A phenylalanine on a surface loop of L-fucose mutarotase, the target, offers a binder a broad, greasy ring to gather around. It lies beside an aspartate, near a second stretch of loop rich in aromatic and acidic residues. Every structure and change in binding here is computed, not measured.

The target sequence: MLKGLDPLLSPELLFTLRAMGHGDEIAIVDGNYPGVEHARRLIRLDGHHLIPVLNAVLSVLPIDDFVPEAIFRSTVKAERDKLDPVHEEMIDCCARHEPHRQVVPLVGPDFYGRVRAAHALIQTSEPRLYANIILRKGVIYPREGGQTEVDPFVY

The starting design, a 94-residue helical minibinder: GPPDPDMTPQEWYQFLLDHFRDWLRQQLAETGDLEAIVNMLSSHGMRKFLVAREQAEGPDEAIFDYLMSLSDEEIRAKFREFLNSPEFEEFLAQ

Predicted starting complex, target first:
């Protein structure tokens, strides 16, 4: 265990998240997702549901602010805009960490294709269907320039 | 204020440009010293602006990847090239 870190952040998960570069993606998938087949790097968090895992990852992972869309969810079949309760929970969780970032629905093949390209995949035991999300890693910048670093894109 | 969650990608990048312009105009009105303002800007902010300027015209993955590949020093140099161009005067006047 480490001070200031969510207990769900295992040594393997911490290593993976730290090793990811800017723009690399990580998927968090439900218990029915074909994680072994799809994953380039598989991290198993068996016995855990998706939302606590998402919250743990978002507590340490910066989200890419160089693109308009950096958080993606699977959909209820081909119904792009339909929200099951798990999707509402995902959106609420993301908003607590990234209040100005949308959770973008990706229909079927687009979602699966993006997961297959992702750096890593976290397999959970989430029993709810269509409960999958992809996060695009951002950057943590050191101080640079004159006396005080300024970020003009603060809202 | 924050960007509207319903913006298209191009609208999102244009929002970033408009936000930067408003911020820069405010800093100039308060200090009158563009060089001091630029010296305080992070390379992160400069890179994000340059990306937004290129992507607001339409998505271009090659240009995005190019700008992401540049070092912080290269980004600062490229941003200063923009400052010395007629495009900067046009940008600031919008």
């Amino acid at each position: 265990m480490l001070k200031g870190l969510d207990p769900l952040l295992s040594p393997e998960l911490l290593f993976t998240l730290r090793a990811m570069g800017h723009g690399d993606e990580i998927a968090i998938v439900d218990g029915n997702y074909p994680g072994v087949e799809h994953a380039r790097r598989l991290i198993r968090l068996d016995g855990h549901h998706l939302i606590p895992v998402l919250n743990a990852v978002l507590s340490v992972l910066p989200i890419d602010d160089f693109v308009p869309e950096a958080i993606f969810r699977s959909t209820v079949k081909a119904e792009r805009d339909k929200l099951d309760p798990v999707h509402e929970e995902m959106i609420d969780c993301c908003a607590r960490h990234e209040p100005h970032r949308q959770v973008v629905p990706l229909v079927g093949p687009d979602f699966y294709g993006r997961v297959r390209a992702a750096h890593a995949l976290i397999q959970t035991s989430e029993p709810r269907l269509y409960a999958n999300i992809i996060l695009r890693k951002g950057v943590i910048y050191p101080r640079e320039g004159g006396q005080t670093e300024v970020d003009p894109f603060v809202y | 204020g924050p960007p509207d969650p319903d913006m298209t990608p191009q609208e999102w990048y244009q929002f970033l440009l408009d936000h930067f312009r408003d911020w820069l105009r405010q800093q100039l009105a308060e200090t009158g010293d563009l060089e001091a303002i630029v010296n305080m800007l992070s390379s992160h902010g400069m890179r994000k602006f340059l990306v937004a300027r290129e992507q607001a015209e339409g998505p271009d993955e090659a240009i995005f990847d190019y700008l992401m590949s540049l070092s912080d020093e290269e980004i600062r140099a490229k941003f200063r090239e923009f400052l010395n161009s007629p495009e900067f005067e046009e940008f600031l006047a919008q």

Each candidate is made from the template, meaning the best design so far, and compared with it. All edits are to the binder.

Q: Gain, loss or no change from Arg47Pro + Val51Ala?

A: A large predicted loss, with no reliable model of the complex. Both original residues, in helix 3, rest against target Phe66. Proline tends to break helices and alanine covers less of a ring, so either could be responsible.

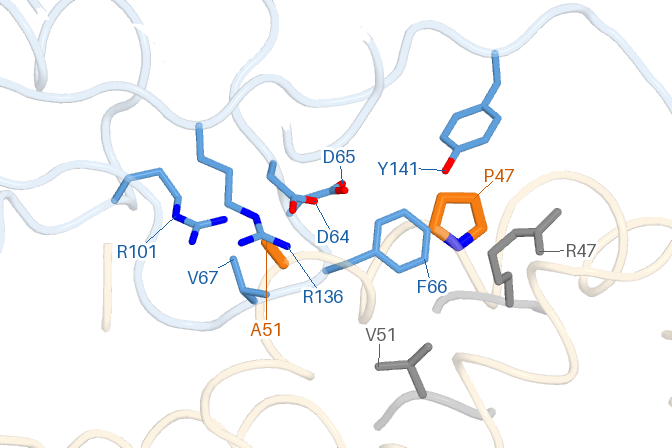
Arg47Pro + Val51Ala overlaid on the earlier pose near target Asp65 and Phe66, with old side chains gray, new ones orange and target residues blue. Dashes in these pictures mark polar contacts in a single prediction; the text follows the consensus of the predictions, so the two can differ.

Q: I'm worried Ser43Lys + His44Lys might wreck binding. Should I be?

A: Yes, binding is predicted to worsen greatly, and the pose becomes uncertain. In helix 3, Ser43 hydrogen-bonds to target Glu144, while His44 touches target Phe66 and hydrogen-bonds to Tyr141. Lysines might seem suited to acidic surroundings, but probably cannot reproduce these short-reach contacts.

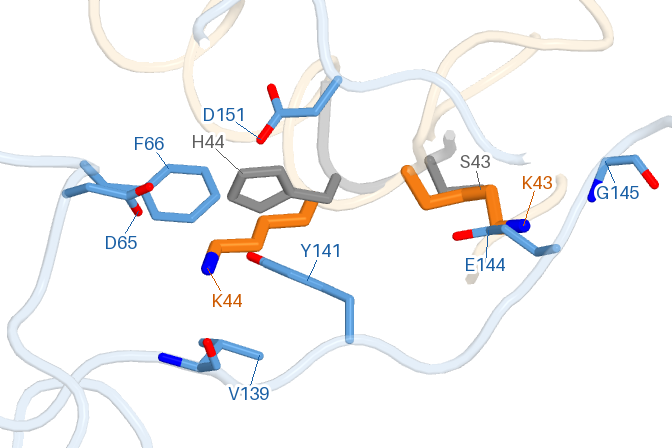
Ser43Lys + His44Lys overlaid on the earlier pose near target Phe66, Tyr141 and Glu144.

Q: Is the Pro9Leu variant expected to keep, gain or lose binding?

A: It is likely to lose a great deal, and cannot be placed with confidence. Pro9 in helix 1 lies against target Pro68. Leucine is also hydrophobic, so the cause may be its bulk or the loss of proline's backbone rigidity.

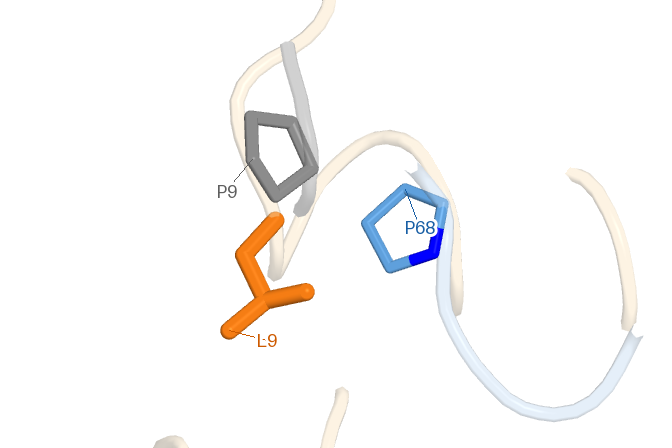
Pro9Leu beside target Pro68.

Q: What happens when the binder carries His19Arg?

A: Binding probably improves, and this candidate becomes the template. His19 in helix 1 hydrogen-bonds to the backbone of target Pro152 and Val154 and touches Phe153 and Tyr155. Arginine, a long, flexible donor, keeps only the Val154 bond.

Elsewhere, binder Ser42, His44 and Met68 gain contact with target Pro142, Val139 and His22, respectively. Some contacts go, including binder Met40's backbone bond to target Val150. The benefit may come from this resettling, since the local contacts alone don't explain it.

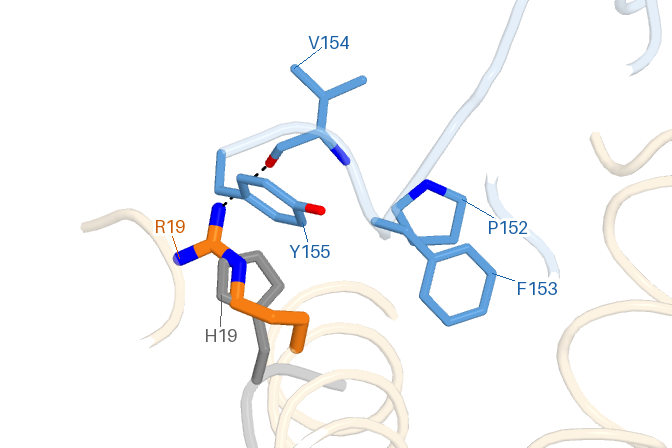
His19Arg with target Pro152, Phe153, Val154 and Tyr155.

Q: Gain, loss or no change from Arg19Gly + Leu41Ile?

A: A predicted loss. Glycine gives up the bond to target Val154 and is a poor helix former, while the loop residue Ile41 touches target Pro152 just as leucine does. Position 19 is the likelier cause, though the edits are not separated.

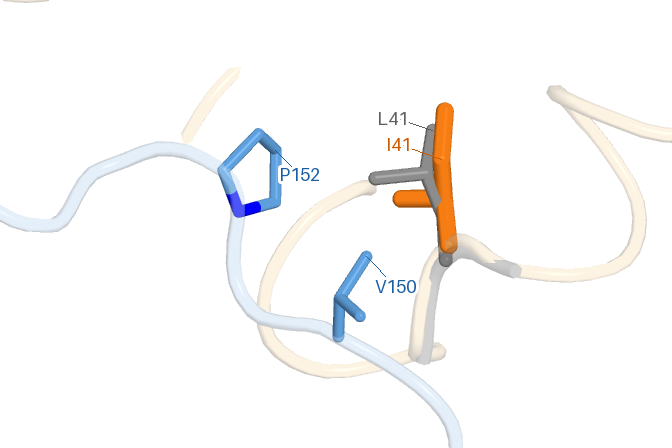
Leu41Ile near target Val150 and Pro152, with the old binder overlaid on the new pose.

Q: Should I worry that Met40Arg + Gly45Arg might wreck binding?

A: No, the pair is predicted to enhance it, and both edits join the template. At the end of helix 2, Met40 only grazes target Thr148, whereas Arg40 lies against Val150.

In helix 3, Gly45 hardly reaches the target. Arg45 forms salt bridges with target Glu149 and Asp151, hydrogen-bonds to Tyr141 and the Val150 backbone, and lies along Tyr141 and Pro152. A long, positive side chain seems well matched to this acidic niche, although this candidate cannot divide the credit between the arginines.

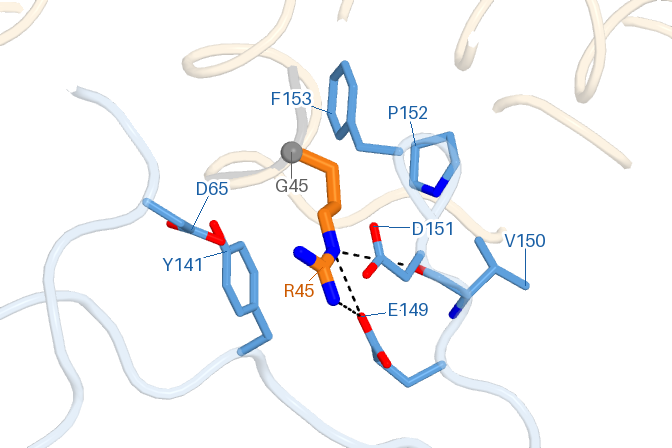
Gly45Arg among target Tyr141, Glu149, Val150, Asp151 and Pro152.

Q: Would you expect Leu16Pro to keep, gain or lose binding?

A: It is likely to lose heavily, with no dependable pose. Leu16 meets target Phe153 from the middle of helix 1. Proline shortens that hydrophobic reach and cannot donate a backbone hydrogen bond, so it may kink the helix.

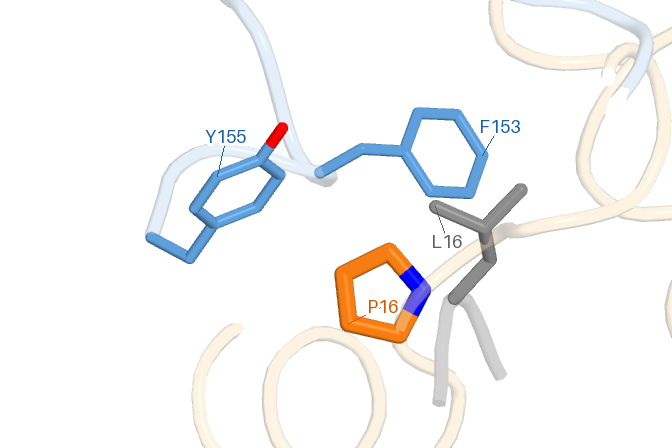
Leu16Pro overlaid on the earlier pose near target Phe153 and Tyr155.

Q: What happens to binding with Arg45Met?

A: It probably deteriorates sharply. Methionine still lies against target Tyr141, Asp151 and Pro152, and adds Phe153, but arginine's salt bridges and hydrogen bonds are gone. This single edit suggests that filling the niche is not enough, and that the charged, hydrogen-bonding tip is what counts.

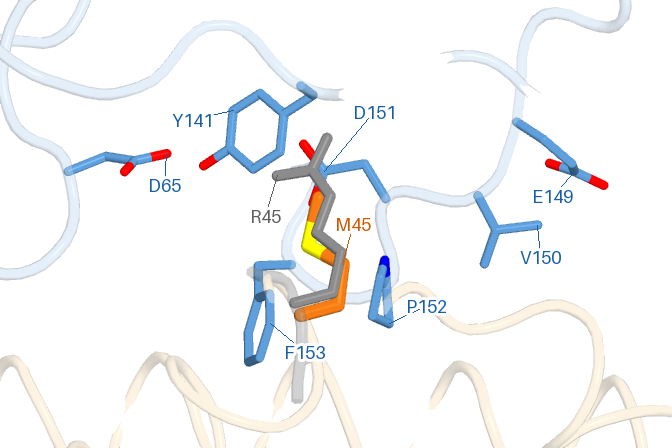
Arg45Met among target Tyr141, Glu149, Asp151, Pro152 and Phe153.

Q: Gain, loss or no change from Arg40Lys?

A: Essentially no predicted change, so the template keeps Arg40. Both side chains rest on target Val150. Each has a long carbon stem and a positive tip, and this position seems indifferent to which tip it gets.

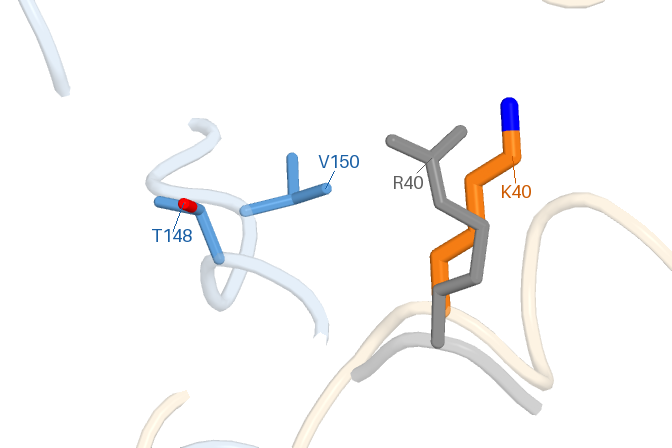
Arg40Lys beside target Thr148 and Val150.

Q: I'm worried about Ser42Phe + Phe49Tyr. Should I be?

A: Yes, binding is predicted to be much weaker. Ser42, in the loop before helix 3, sits against target Pro142. Phenylalanine instead meets target Glu144 and Glu149, poor partners for a greasy ring. Position 49 only brushes target Phe153 either way, though its added hydroxyl could disturb the binder's own packing.

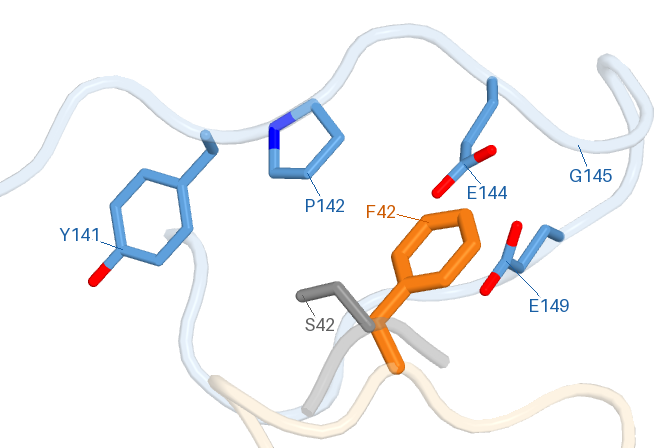
Ser42Phe near target Pro142, Glu144 and Glu149.

Q: Is Tyr13Thr + Arg47Glu expected to keep, gain or lose binding?

A: It is likely to lose a lot. Tyr13 in helix 1 hydrogen-bonds to the backbone of target Phe66 and covers Pro68. The shorter threonine loses that bond and scarcely reaches Pro68. Glu47 still touches target Phe66 but brings negative charge toward an acidic surface. A new salt bridge from binder Glu61 to target Arg136 evidently does not compensate.

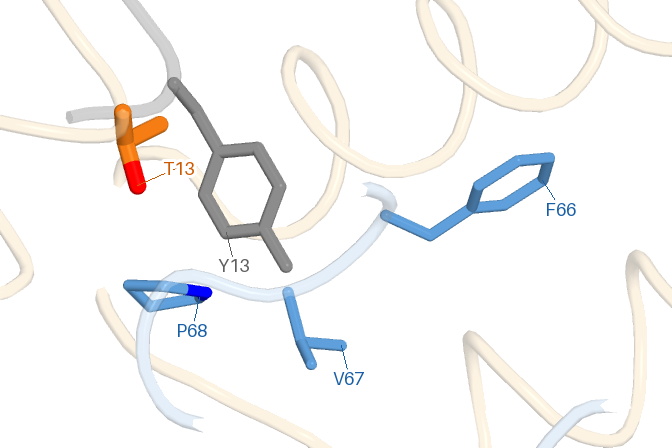
Tyr13Thr with target Phe66, Val67 and Pro68.

Q: What happens when the binder carries Gly1Ile + Phe15Trp?

A: Binding probably deteriorates badly. Position 1 loses a faint touch on target Tyr155, while Trp15 in helix 1 meets that tyrosine as phenylalanine does. Binder Phe64 also loses target Phe66. The larger ring may shift the fit, but the contacts hardly explain so large a drop.

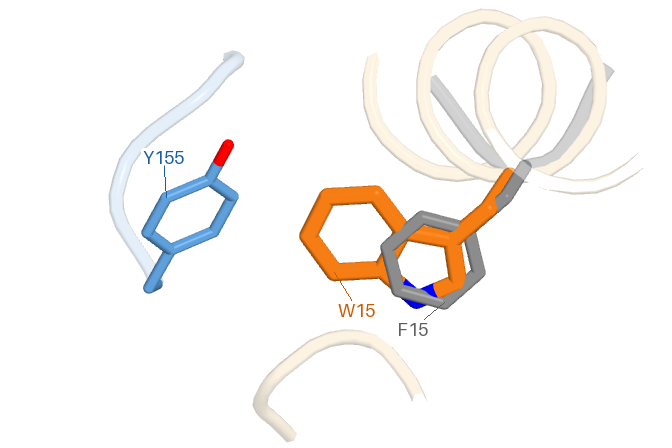
Phe15Trp beside target Tyr155.

Q: Gain, loss or no change from Phe49Leu + Met68Leu?

A: A predicted loss. Leu68 in helix 4 keeps methionine's contacts with target His22 and Phe66, while Leu49 loses a marginal one with Phe153. Binder Leu16 and Arg19 also slip off target Phe153, although Arg45 gains it. Phe49 may help brace its neighbours, but neither edit is tried alone.

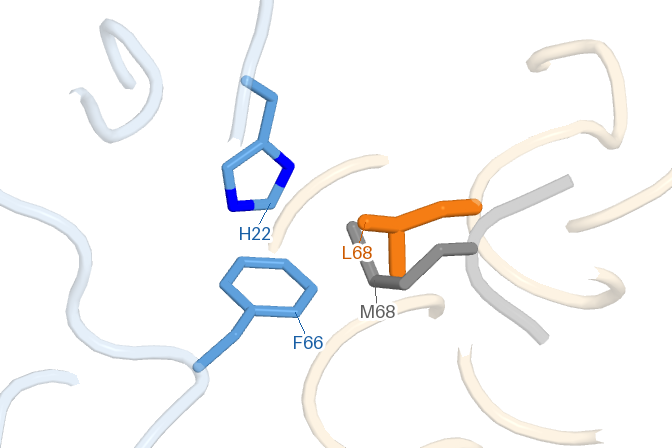
Met68Leu with target His22 and Phe66.

Q: Should I fear for binding with Phe20Leu + Phe64Asn?

A: Yes, it is predicted to fall steeply, leaving no trustworthy pose. Phe20 in helix 1 covers target Pro152 and Phe153, and Phe64 in helix 4 covers target Phe66 and Val67. A smaller residue at one and a polar residue at the other probably weaken both hydrophobic patches.

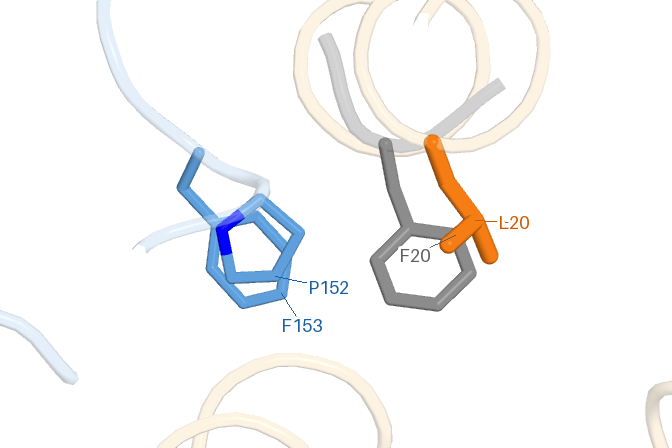
Phe20Leu overlaid on the earlier pose near target Pro152 and Phe153.

Q: Will the Trp12Asn variant keep, gain or lose binding?

A: It is likely to lose much of it, and its placement is uncertain. From helix 1, Trp12 spans target Phe66, Val67 and Pro68. Small, polar asparagine presumably cannot replace so wide a nonpolar surface.

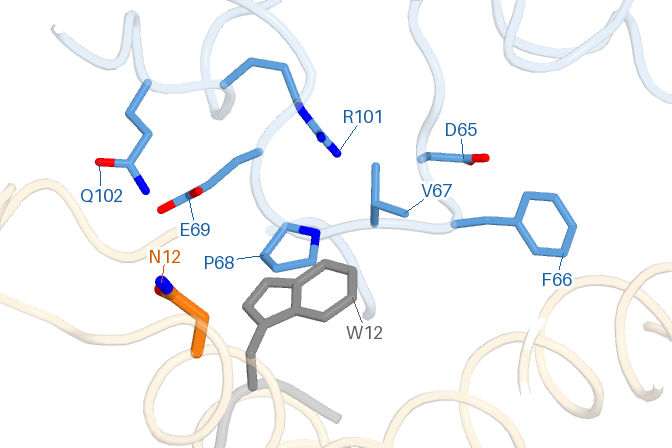
Trp12Asn near target Phe66, Val67 and Pro68.

Q: What happens to binding with Arg47Ser + Lys48Leu?

A: It probably deteriorates severely, and no convincing pose emerges. Lys48 in helix 3 lays its stem against target Phe66 and Phe153, while forming a salt bridge with Asp65 and a hydrogen bond to its backbone. Leucine can mimic only the stem, and serine is probably too short to replace Arg47 against target Phe66.

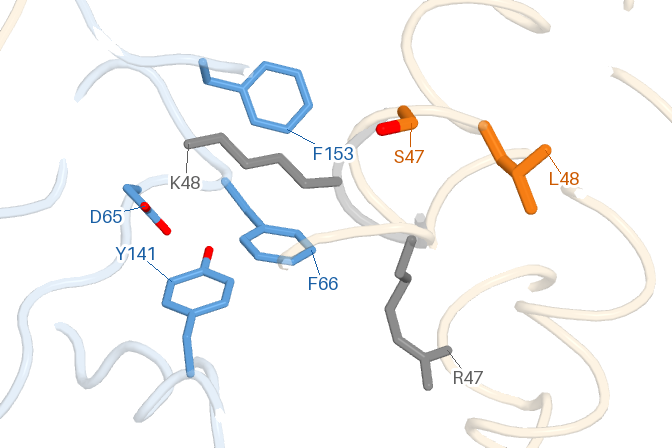
Arg47Ser + Lys48Leu overlaid on the earlier pose near target Asp65, Phe66 and Phe153.

Q: Gain, loss or no change from Phe20Trp + Ser42Gln?

A: A large predicted loss, with the pose in doubt. Both edits enlarge residues already touching the target, Phe20 at Pro152 and Phe153, and Ser42 at Pro142. Crowding is plausible, though each position is only ever changed alongside another.

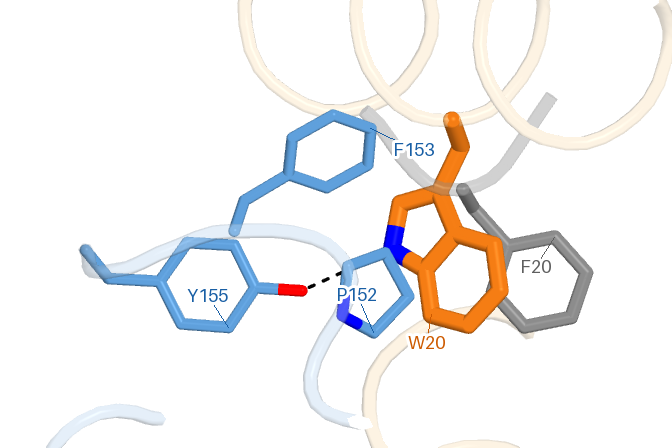
Phe20Trp near target Pro152, Phe153 and Tyr155.

Q: I'm worried Leu16Tyr might wreck binding. Should I be?

A: Somewhat, as binding is predicted to worsen, though less than with proline. Tyrosine keeps the contact with target Phe153, but binder Leu41 and Arg45 both lose target Pro152. The longer ring may nudge that loop away, suggesting that leucine is nearer the right size.

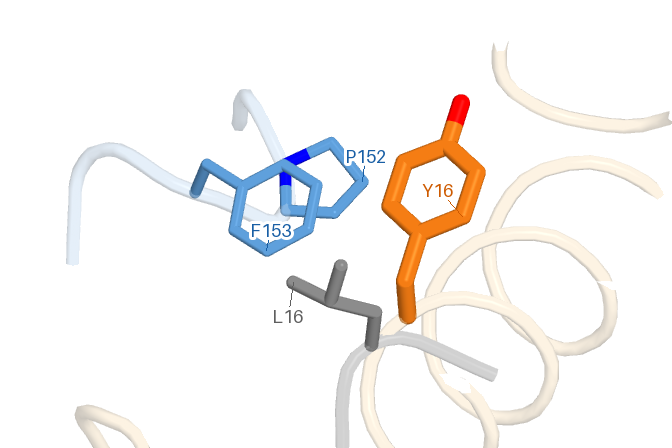
Leu16Tyr beside target Pro152 and Phe153.

The best design overall carries His19Arg + Met40Arg + Gly45Arg. It has a confidently modelled interface and is predicted to bind far better than the starting design.

Its sequence: GPPDPDMTPQEWYQFLLDRFRDWLRQQLAETGDLEAIVNRLSSHRMRKFLVAREQAEGPDEAIFDYLMSLSDEEIRAKFREFLNSPEFEEFLAQ

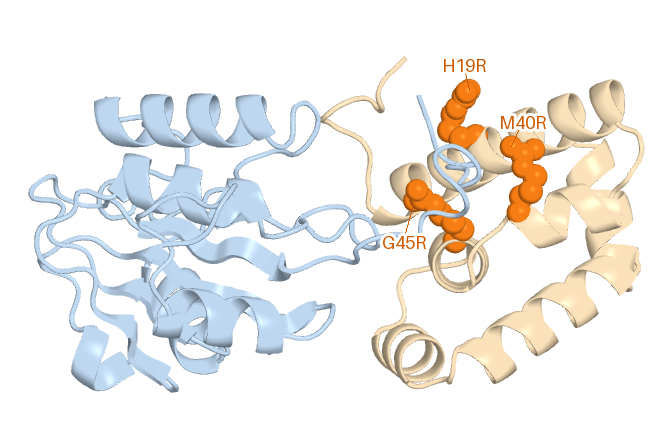
The whole final complex, with the target pale blue, the binder pale orange and side chains that differ from the start as orange spheres.

For this target, the predictions favor close hydrophobic cover over two patches. Binder Trp12, Tyr13 and Phe64, helped by the stem of Arg47 and by Met68, surround the target's Phe66 to Pro68 stretch. Binder Leu16, Phe20 and Trp23 cover the target's Val150, Pro152 and Phe153, with Phe15 against Tyr155.

They also favor long, positive side chains where polar partners wait: binder Arg45 at target Glu149 and Asp151, Lys48 at Asp65, and Arg19 at the Val154 backbone. Position 40 accepts arginine or lysine. They favor keeping the binder's Pro9 and a small residue at 42, and avoiding new prolines within helices, greasy substitutes for salt bridges, and changes in size where hydrophobic residues already fit.